The binder covers a surface at the amino-terminal end of the target, made up of an exposed strand, the helix that follows it, and a nearby loop and short helix. The target is a protein of the His-Me finger endonuclease family from Trichomonas vaginalis, possibly a single domain of it. The binder is a 72-residue minibinder that pairs one of its own strands with the target's and lays two helices alongside. All structures and outcomes here come from computation, and none has been measured.

Target sequence: MNMSGKNYLKHVVIATHFIPNPNNLPFVDHINRIRNDNRLENLRWVTRSENNKNKSKFGDIVFEFVDELEDETIEITDYGKHTFEFYYYSEEQDSFYFYTGVNYRKLQVCFTKAGYAYVNARDTDGKYVKILLNKFKKLYGIPF

Starting binder: PPHLSPEQIDLLFSRLAERAKAVPGMVVSAEPGGDMLRISYPSSMSERLANRNIQEVFRILREIYAEIAREQ

The two are predicted to dock like this:
């Protein structure tokens, strides 16, 4: 049986259902910048400008969100025996994104011990998969 | 809405994952301490039905929130 799915950020879900948004602001931010502190009093609706200034950080990882991708992004549906939904590759930015239900989170590029670039993604069964950039581009016919 | 602790927010999503089994075809998962909620459904399900069932999952979320708040 083939499964589809949608991924949501927990804090966005909490804010959407419990925090009024009369001005229709597009983003939700953690006031104290602690990403796993999803209490109502720690969440607020914010503008794009406010969200960009308050990018979440966890250790050495900087999460980056964008509202829109260019029209000609490539949807990632398959890699090896794994299937994916809501993942996109932008040739313009040479970057991978995950659609959160409201915006796009840029995936961090990691490197193997041998120095090969990859991103971590969850397949439709929920398993984490290393998508090697060079192998992905070869499979999808994208110039190196 | 009542204040819940971060641990009660984790409990909220854990209970949601279990109770959402009652919504036909839907699978809800959320790792404790993780930042993501995943709602999965058969690819054969129409977008209209999937959206309706997702709305039911979120109605259940609101019920669980109120239940946990009453347990304080």
């Amino acid at each position: 049986m083939n499964m589809s799915g949608k991924n949501y950020l927990k804090h966005v879900v909490i804010a959407t259902h419990f925090i009024p948004n009369p001005n229709n602001l597009p983003f939700v931010d953690h006031i104290n910048r602690i990403r796993n502190d999803n209490r109502l009093e720690n969440l607020r609706w914010v503008t794009r400008s406010e969200n960009n200034k308050n990018k979440s950080k966890f250790g050495d990882i900087v999460f980056e969100f964008v509202d829109e991708l260019e029209d000609e992004t490539i949807e990632i549906t398959d890699y090896g025996k794994h299937t994916f939904e809501f993942y996109y590759y932008s040739e313009e930015q040479d970057s991978f994104y995950f659609y959160t239900g409201v915006n796009y989170r840029k995936l961090q590029v990691c490197f193997t011990k041998a120095g090969y670039a990859y991103v971590n993604a969850r397949d439709t069964d929920g398993k984490y998969v290393k998508i090697l950039l060079n192998k992905f581009k070869k499979l999808y016919g994208i110039p190196f | 809405p009542p204040h819940l602790s971060p641990e009660q927010i984790d409990l909220l999503f854990s209970r949601l994952a279990e109770r959402a089994k009652a919504v036909p075809g839907m699978v809800v998962s959320a790792e404790p301490g993780g930042d993501m909620l995943r709602i999965s459904y058969p690819s054969s399900m129409s977008e209209r039905l999937a959206n309706r069932n997702i709305q039911e999952v979120f109605r259940i979320l609101r019920e669980i929130y109120a239940e946990i708040a009453r347990e304080q």

Each trial makes replacements in the incumbent, the best design so far, and is compared with it.

## Trial 1: Leu4 and Arg38

The variant combining Leu4 to Tyr and Arg38 to Lys is predicted to bind worse than the incumbent. In the binder's strand, Arg38 hydrogen-bonds to target Asn7, whereas Lys only grazes Lys6 and Asn7. Position 4, in the opening loop, stays marginal to target Arg39, but nearby Pro1 loses its hold on target Phe18 and Leu40. Either replacement could be responsible, and neither is kept.

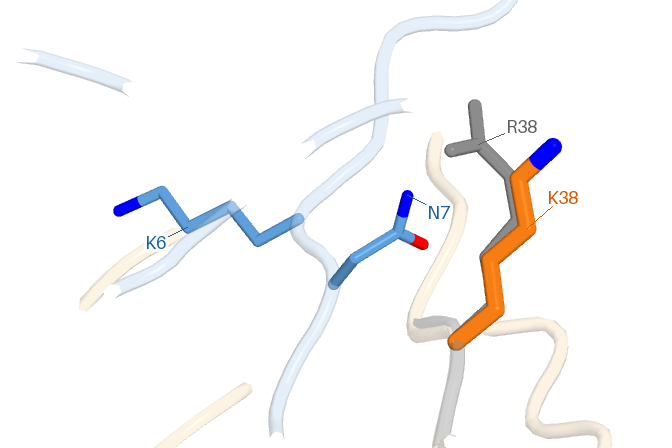
Arg38 to Lys beside target Lys6 and Asn7, with the old side chain gray, the new one orange and target residues blue. In every panel, a dashed line is a polar contact in that particular model; a bond that most other predictions lack is treated as absent in the text.

## Trial 2: Tyr65

Tyr65 to Trp raises the predicted affinity. Tyrosine, in the binder's second helix, rests against target Phe18 and Leu40; tryptophan keeps both and also reaches Ile14. The larger ring probably covers this hydrophobic patch more fully. Although binder Asp35 loses its salt bridge to target Arg35, the variant becomes the incumbent.

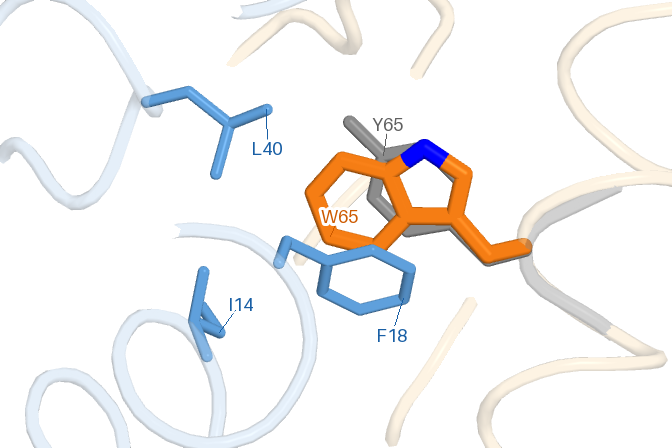
Tyr65 to Trp with target Ile14, Phe18 and Leu40.

## Trial 3: Phe13

Swapping Phe13 to Glu leaves an about equally good binder in the model. Phenylalanine, in the first helix, lies against target Lys10 and Ile14. Glutamate gives up Ile14 but forms a salt bridge with Lys10, which may offset the lost hydrophobic contact. The incumbent stays.

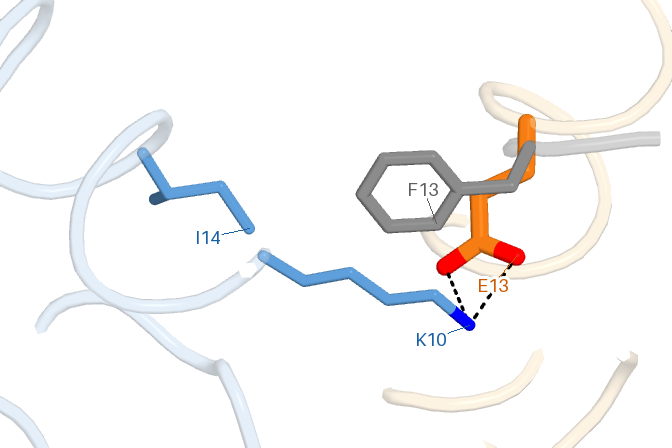
Phe13 to Glu with target Lys10 and Ile14.

## Trial 4: Arg38

Under Arg38 to Gln, the predicted interface is neither clearly stronger nor weaker, and arginine stays. Like lysine, glutamine loses the hydrogen bond to target Asn7, while the Asp35 bridge to target Arg35 returns. The hydrogen bond therefore seems dispensable, which casts some suspicion on Tyr4 in trial 1.

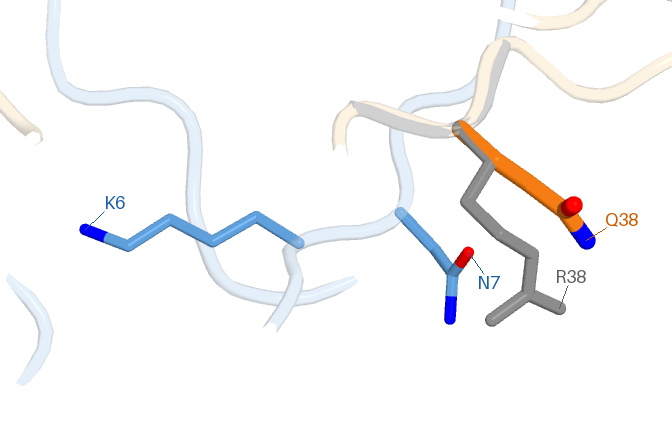
Arg38 to Gln near target Lys6 and Asn7.

## Trial 5: Met36

If Met36 to Gln is engineered into the binder, the target is expected to find it an essentially unchanged partner. Methionine, in the binder's strand, lies across target Asn7, Tyr8 and Leu9, which glutamine merely brushes. That packing apparently contributes little, and the incumbent is retained.

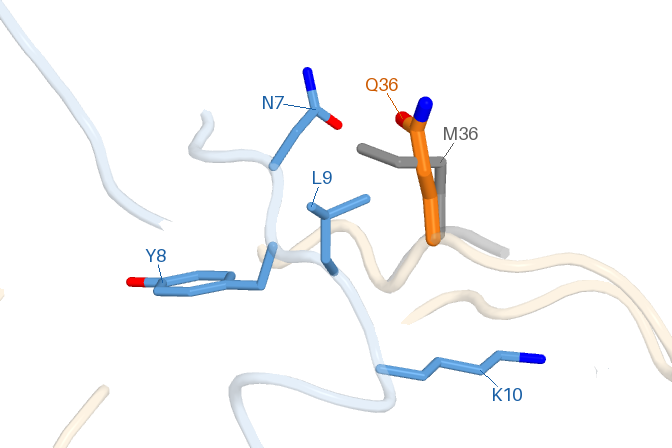
Met36 to Gln beside target Asn7, Tyr8, Leu9 and Lys10.

## Trial 6: Ile39 and Ser40

The calculations indicate that Ile39 to Val with Ser40 to Asn is roughly neutral toward complex formation. Valine preserves isoleucine's backbone bond to target Lys6 and its contact with Tyr8. Asparagine adds a hydrogen bond to the backbone of target Ser4, which serine only skims. The pair brings no evident benefit and is dropped.

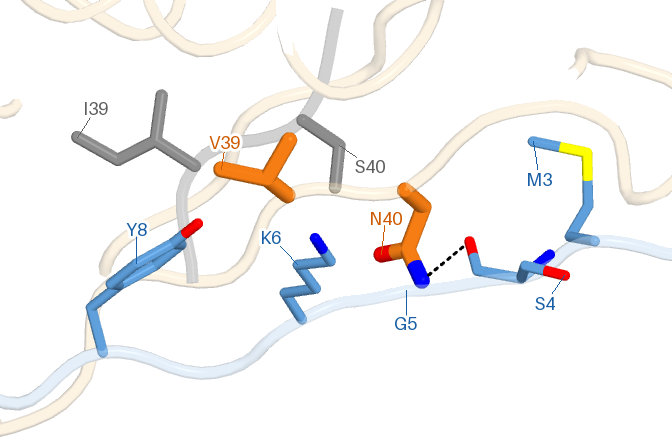
Ile39 to Val and Ser40 to Asn along target Met3, Ser4, Gly5, Lys6 and Tyr8.

## Trial 7: Trp65

The Trp65 to Met variant is judged far worse than the incumbent in predicted binding. Methionine keeps target Phe18 but loses Ile14 and Leu40, and binder Pro1 and Pro6 lose their contacts too. A slender, flexible chain seems unable to replace a broad ring here, so tryptophan remains.

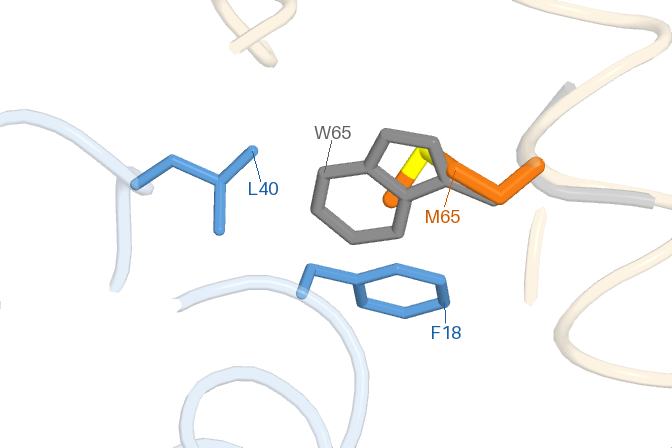
Trp65 to Met with target Phe18 and Leu40.

## Trial 8: Pro6

Pro6 to Glu lowers the predicted affinity. Proline, in the first helix, sits against target Arg39. Glutamate retains that contact but brings its negative charge close to target Asp37. Repulsion is a plausible cause, perhaps with the loss of proline's rigidity, and the replacement is discarded.

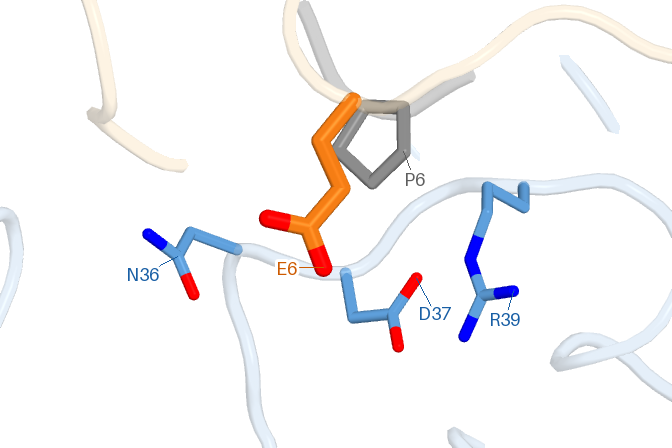
Pro6 to Glu near target Asn36, Asp37 and Arg39.

## Trial 9: His3 and Asp35

Swapping His3 to Ala and Asp35 to Glu leaves predicted binding about the same. Alanine forfeits histidine's hydrogen bond to target Glu41. Glutamate, in the loop before the binder's strand, keeps the backbone bond to target Lys10 and forms a salt bridge with Arg35. These effects may cancel or may both be small; the incumbent stands.

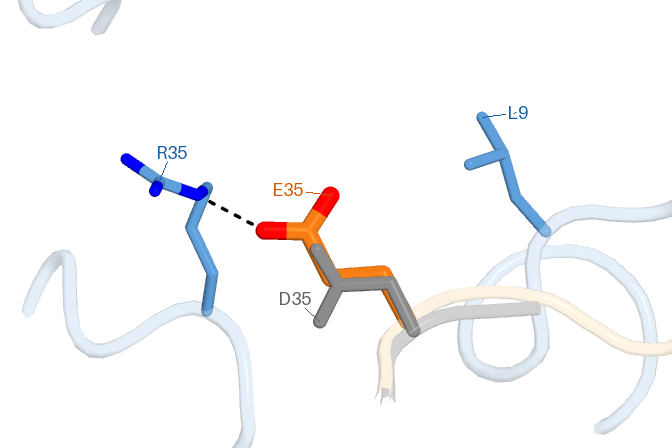
Asp35 to Glu with target Leu9 and Arg35.

## Trial 10: Leu4 and Phe58

Under Leu4 to Phe and Phe58 to Met, the modelled interface becomes much weaker. Phe58, in the second helix, spans target Tyr8, Val13 and His17, and methionine fails to reach Val13. Phe4 makes no more contact than leucine, and Pro1 again leaves target Phe18. Poorer filling at 58 and a disturbed opening loop are both possible causes. Neither replacement is kept.

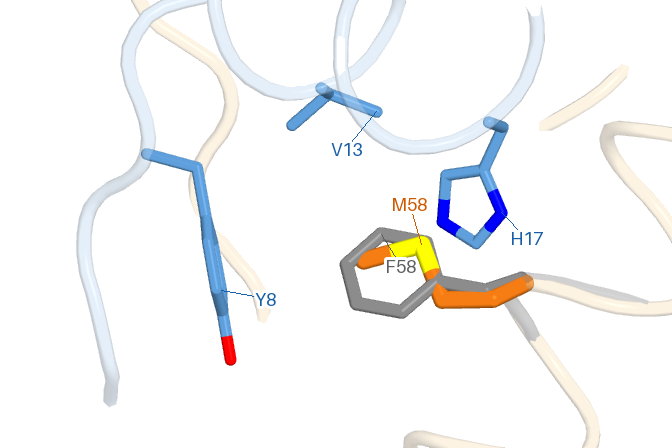
Phe58 to Met among target Tyr8, Val13 and His17.

## Trial 11: Ser43 and Trp65

With Ser43 to Leu and Trp65 to Ile engineered in, the target is predicted to find the binder a far looser partner. Just past the binder's strand, leucine keeps the backbone pairing with target Asn2 but lacks serine's other hydrogen bonds to Asn2 and Ser4. Isoleucine touches target His17 and Phe18 but abandons Ile14 and Leu40, and binder Arg62 loses His17 and Phe18. The result echoes trial 7, though Leu43 may share the cost, and the incumbent stays.

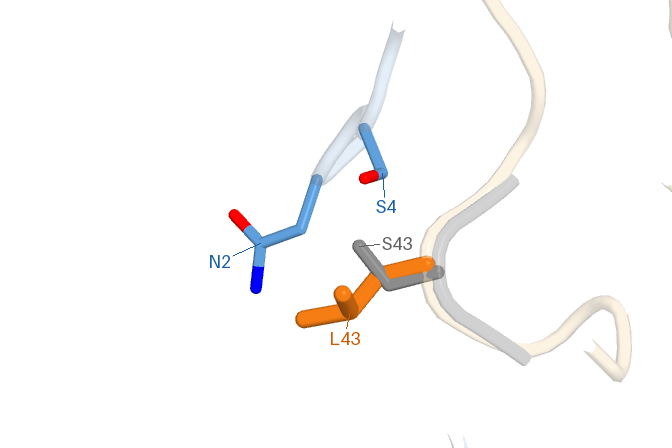
Ser43 to Leu beside target Asn2 and Ser4.

## Trial 12: Ala30

The calculations indicate that Ala30 to Ile is about neutral toward complex formation. Both side chains at this loop position only graze target Lys10, so the added bulk seems to find nothing to fill. Binder Glu31 loses its backbone hydrogen bond to that lysine, while Asp35 regains its salt bridge. Alanine is retained.

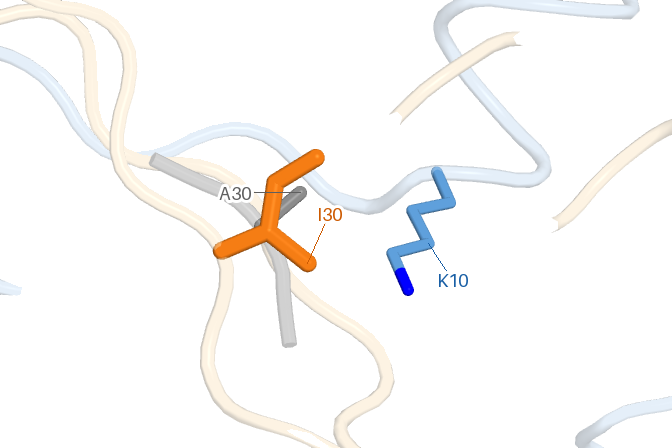
Ala30 to Ile near target Lys10.

## Trial 13: Leu4 and Asp35

The variant with Leu4 to Trp and Asp35 to Gly is predicted to bind far worse than the incumbent. Tryptophan reaches a different part of the target, the Thr100 backbone and Val102, while binder Pro1 loses target Phe18 and Pro6 loses Arg39. Glycine keeps the backbone bond to target Lys10 but may loosen its loop. The pair is rejected; like the earlier variants with an aromatic residue at 4, it appears to unsettle the opening loop.

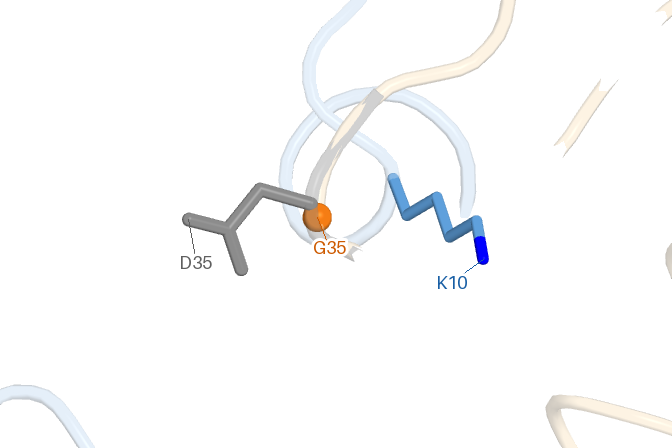
Asp35 to Gly with target Lys10.

## Trial 14: Met36 and Leu61

Met36 to Ile together with Leu61 to Phe raises the predicted affinity. In the second helix, Leu61 touches only target Phe18, whereas phenylalanine meets Val13, Ile14, His17 and Phe18. Ile36 keeps just Asn7 of methionine's target contacts. Fuller coverage of the target helix is an attractive explanation, but isoleucine also suits strands, and neither replacement is tested alone. Both enter the incumbent.

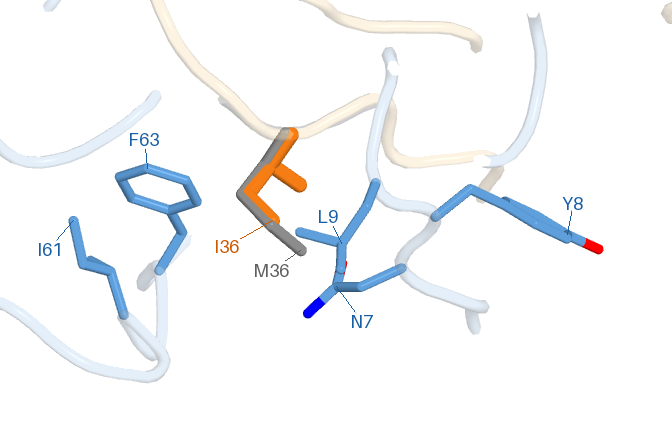
Met36 to Ile with target Asn7, Tyr8, Leu9, Ile61 and Phe63.

## Trial 15: Phe13

Swapping Phe13 to Arg leaves a much weaker binder in the prediction. The model cannot place this variant reliably, so no new contacts can be described. Since glutamate is tolerated here, repulsion from target Lys10 is a reasonable guess. Phenylalanine stays.

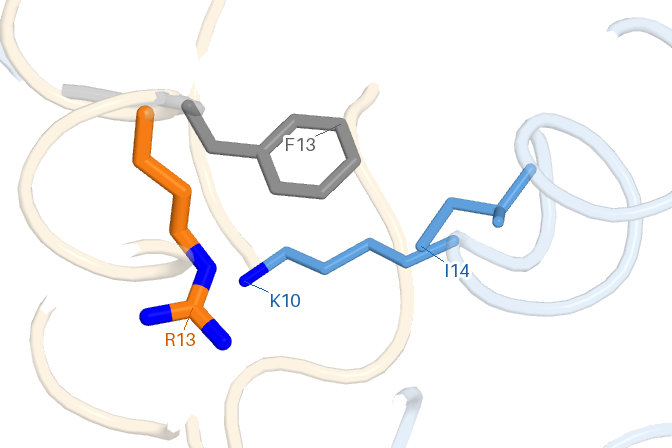
Phe13 to Arg, laid onto the incumbent's pose, with target Lys10 and Ile14.

## Trial 16: Leu12 and Asp35

Under Leu12 to Ser and Asp35 to Pro, the predicted interface becomes stronger, and both are carried forward. Position 12, in the first helix, makes no consistent target contact before or after. Proline keeps the backbone bond to target Lys10 but gives up the bridge to Arg35. Binder Ile9 gains target Arg39, while Phe61 loses Ile14 and His17. These contacts do not explain the gain; proline may stiffen the loop, but its effect is not isolated.

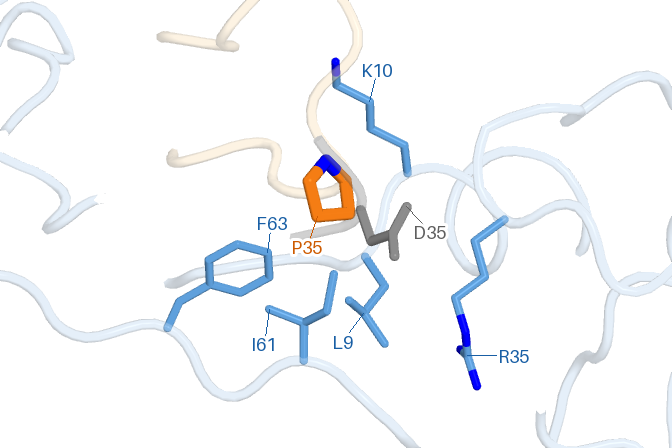
Asp35 to Pro with target Leu9, Lys10, Arg35, Ile61 and Phe63.

## The resulting design

The best design overall carries Leu12 to Ser, Asp35 to Pro, Met36 to Ile, Leu61 to Phe and Tyr65 to Trp. It is predicted to bind far better than the starting binder, and its interface is modelled with confidence.

Final binder: PPHLSPEQIDLSFSRLAERAKAVPGMVVSAEPGGPILRISYPSSMSERLANRNIQEVFRIFREIWAEIAREQ

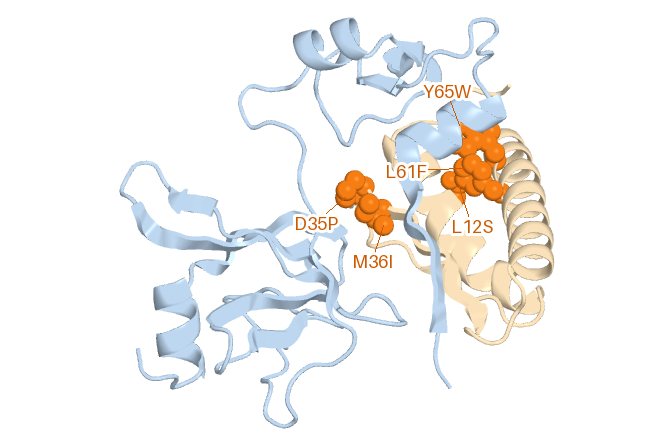
The whole final complex, with the target pale blue, the binder pale orange and side chains that differ from the start as orange spheres.

## What the target wants

The predictions favor large aromatic side chains against the hydrophobic surface of target Tyr8, Val13, Ile14, Phe18 and Leu40. The clearest case is tryptophan at binder position 65; phenylalanines at 58 and 61 are supported only by paired replacements.

Binder positions 35, 37, 39, 41 and 43 pair through their backbones with target Lys10, Tyr8, Lys6, Ser4 and Asn2. Side chains along this stretch appear more forgiving, notably at 36 and 38, and the salt bridge to target Arg35 seems optional. The best design has proline at 35 and a small hydrogen-bonding serine at 43.

The predictions argue against nonaromatic residues at 65, positive charge at 13 beside target Lys10, and negative charge at 6 beside target Asp37. Less certainly, they favor keeping leucine at 4 over any aromatic replacement.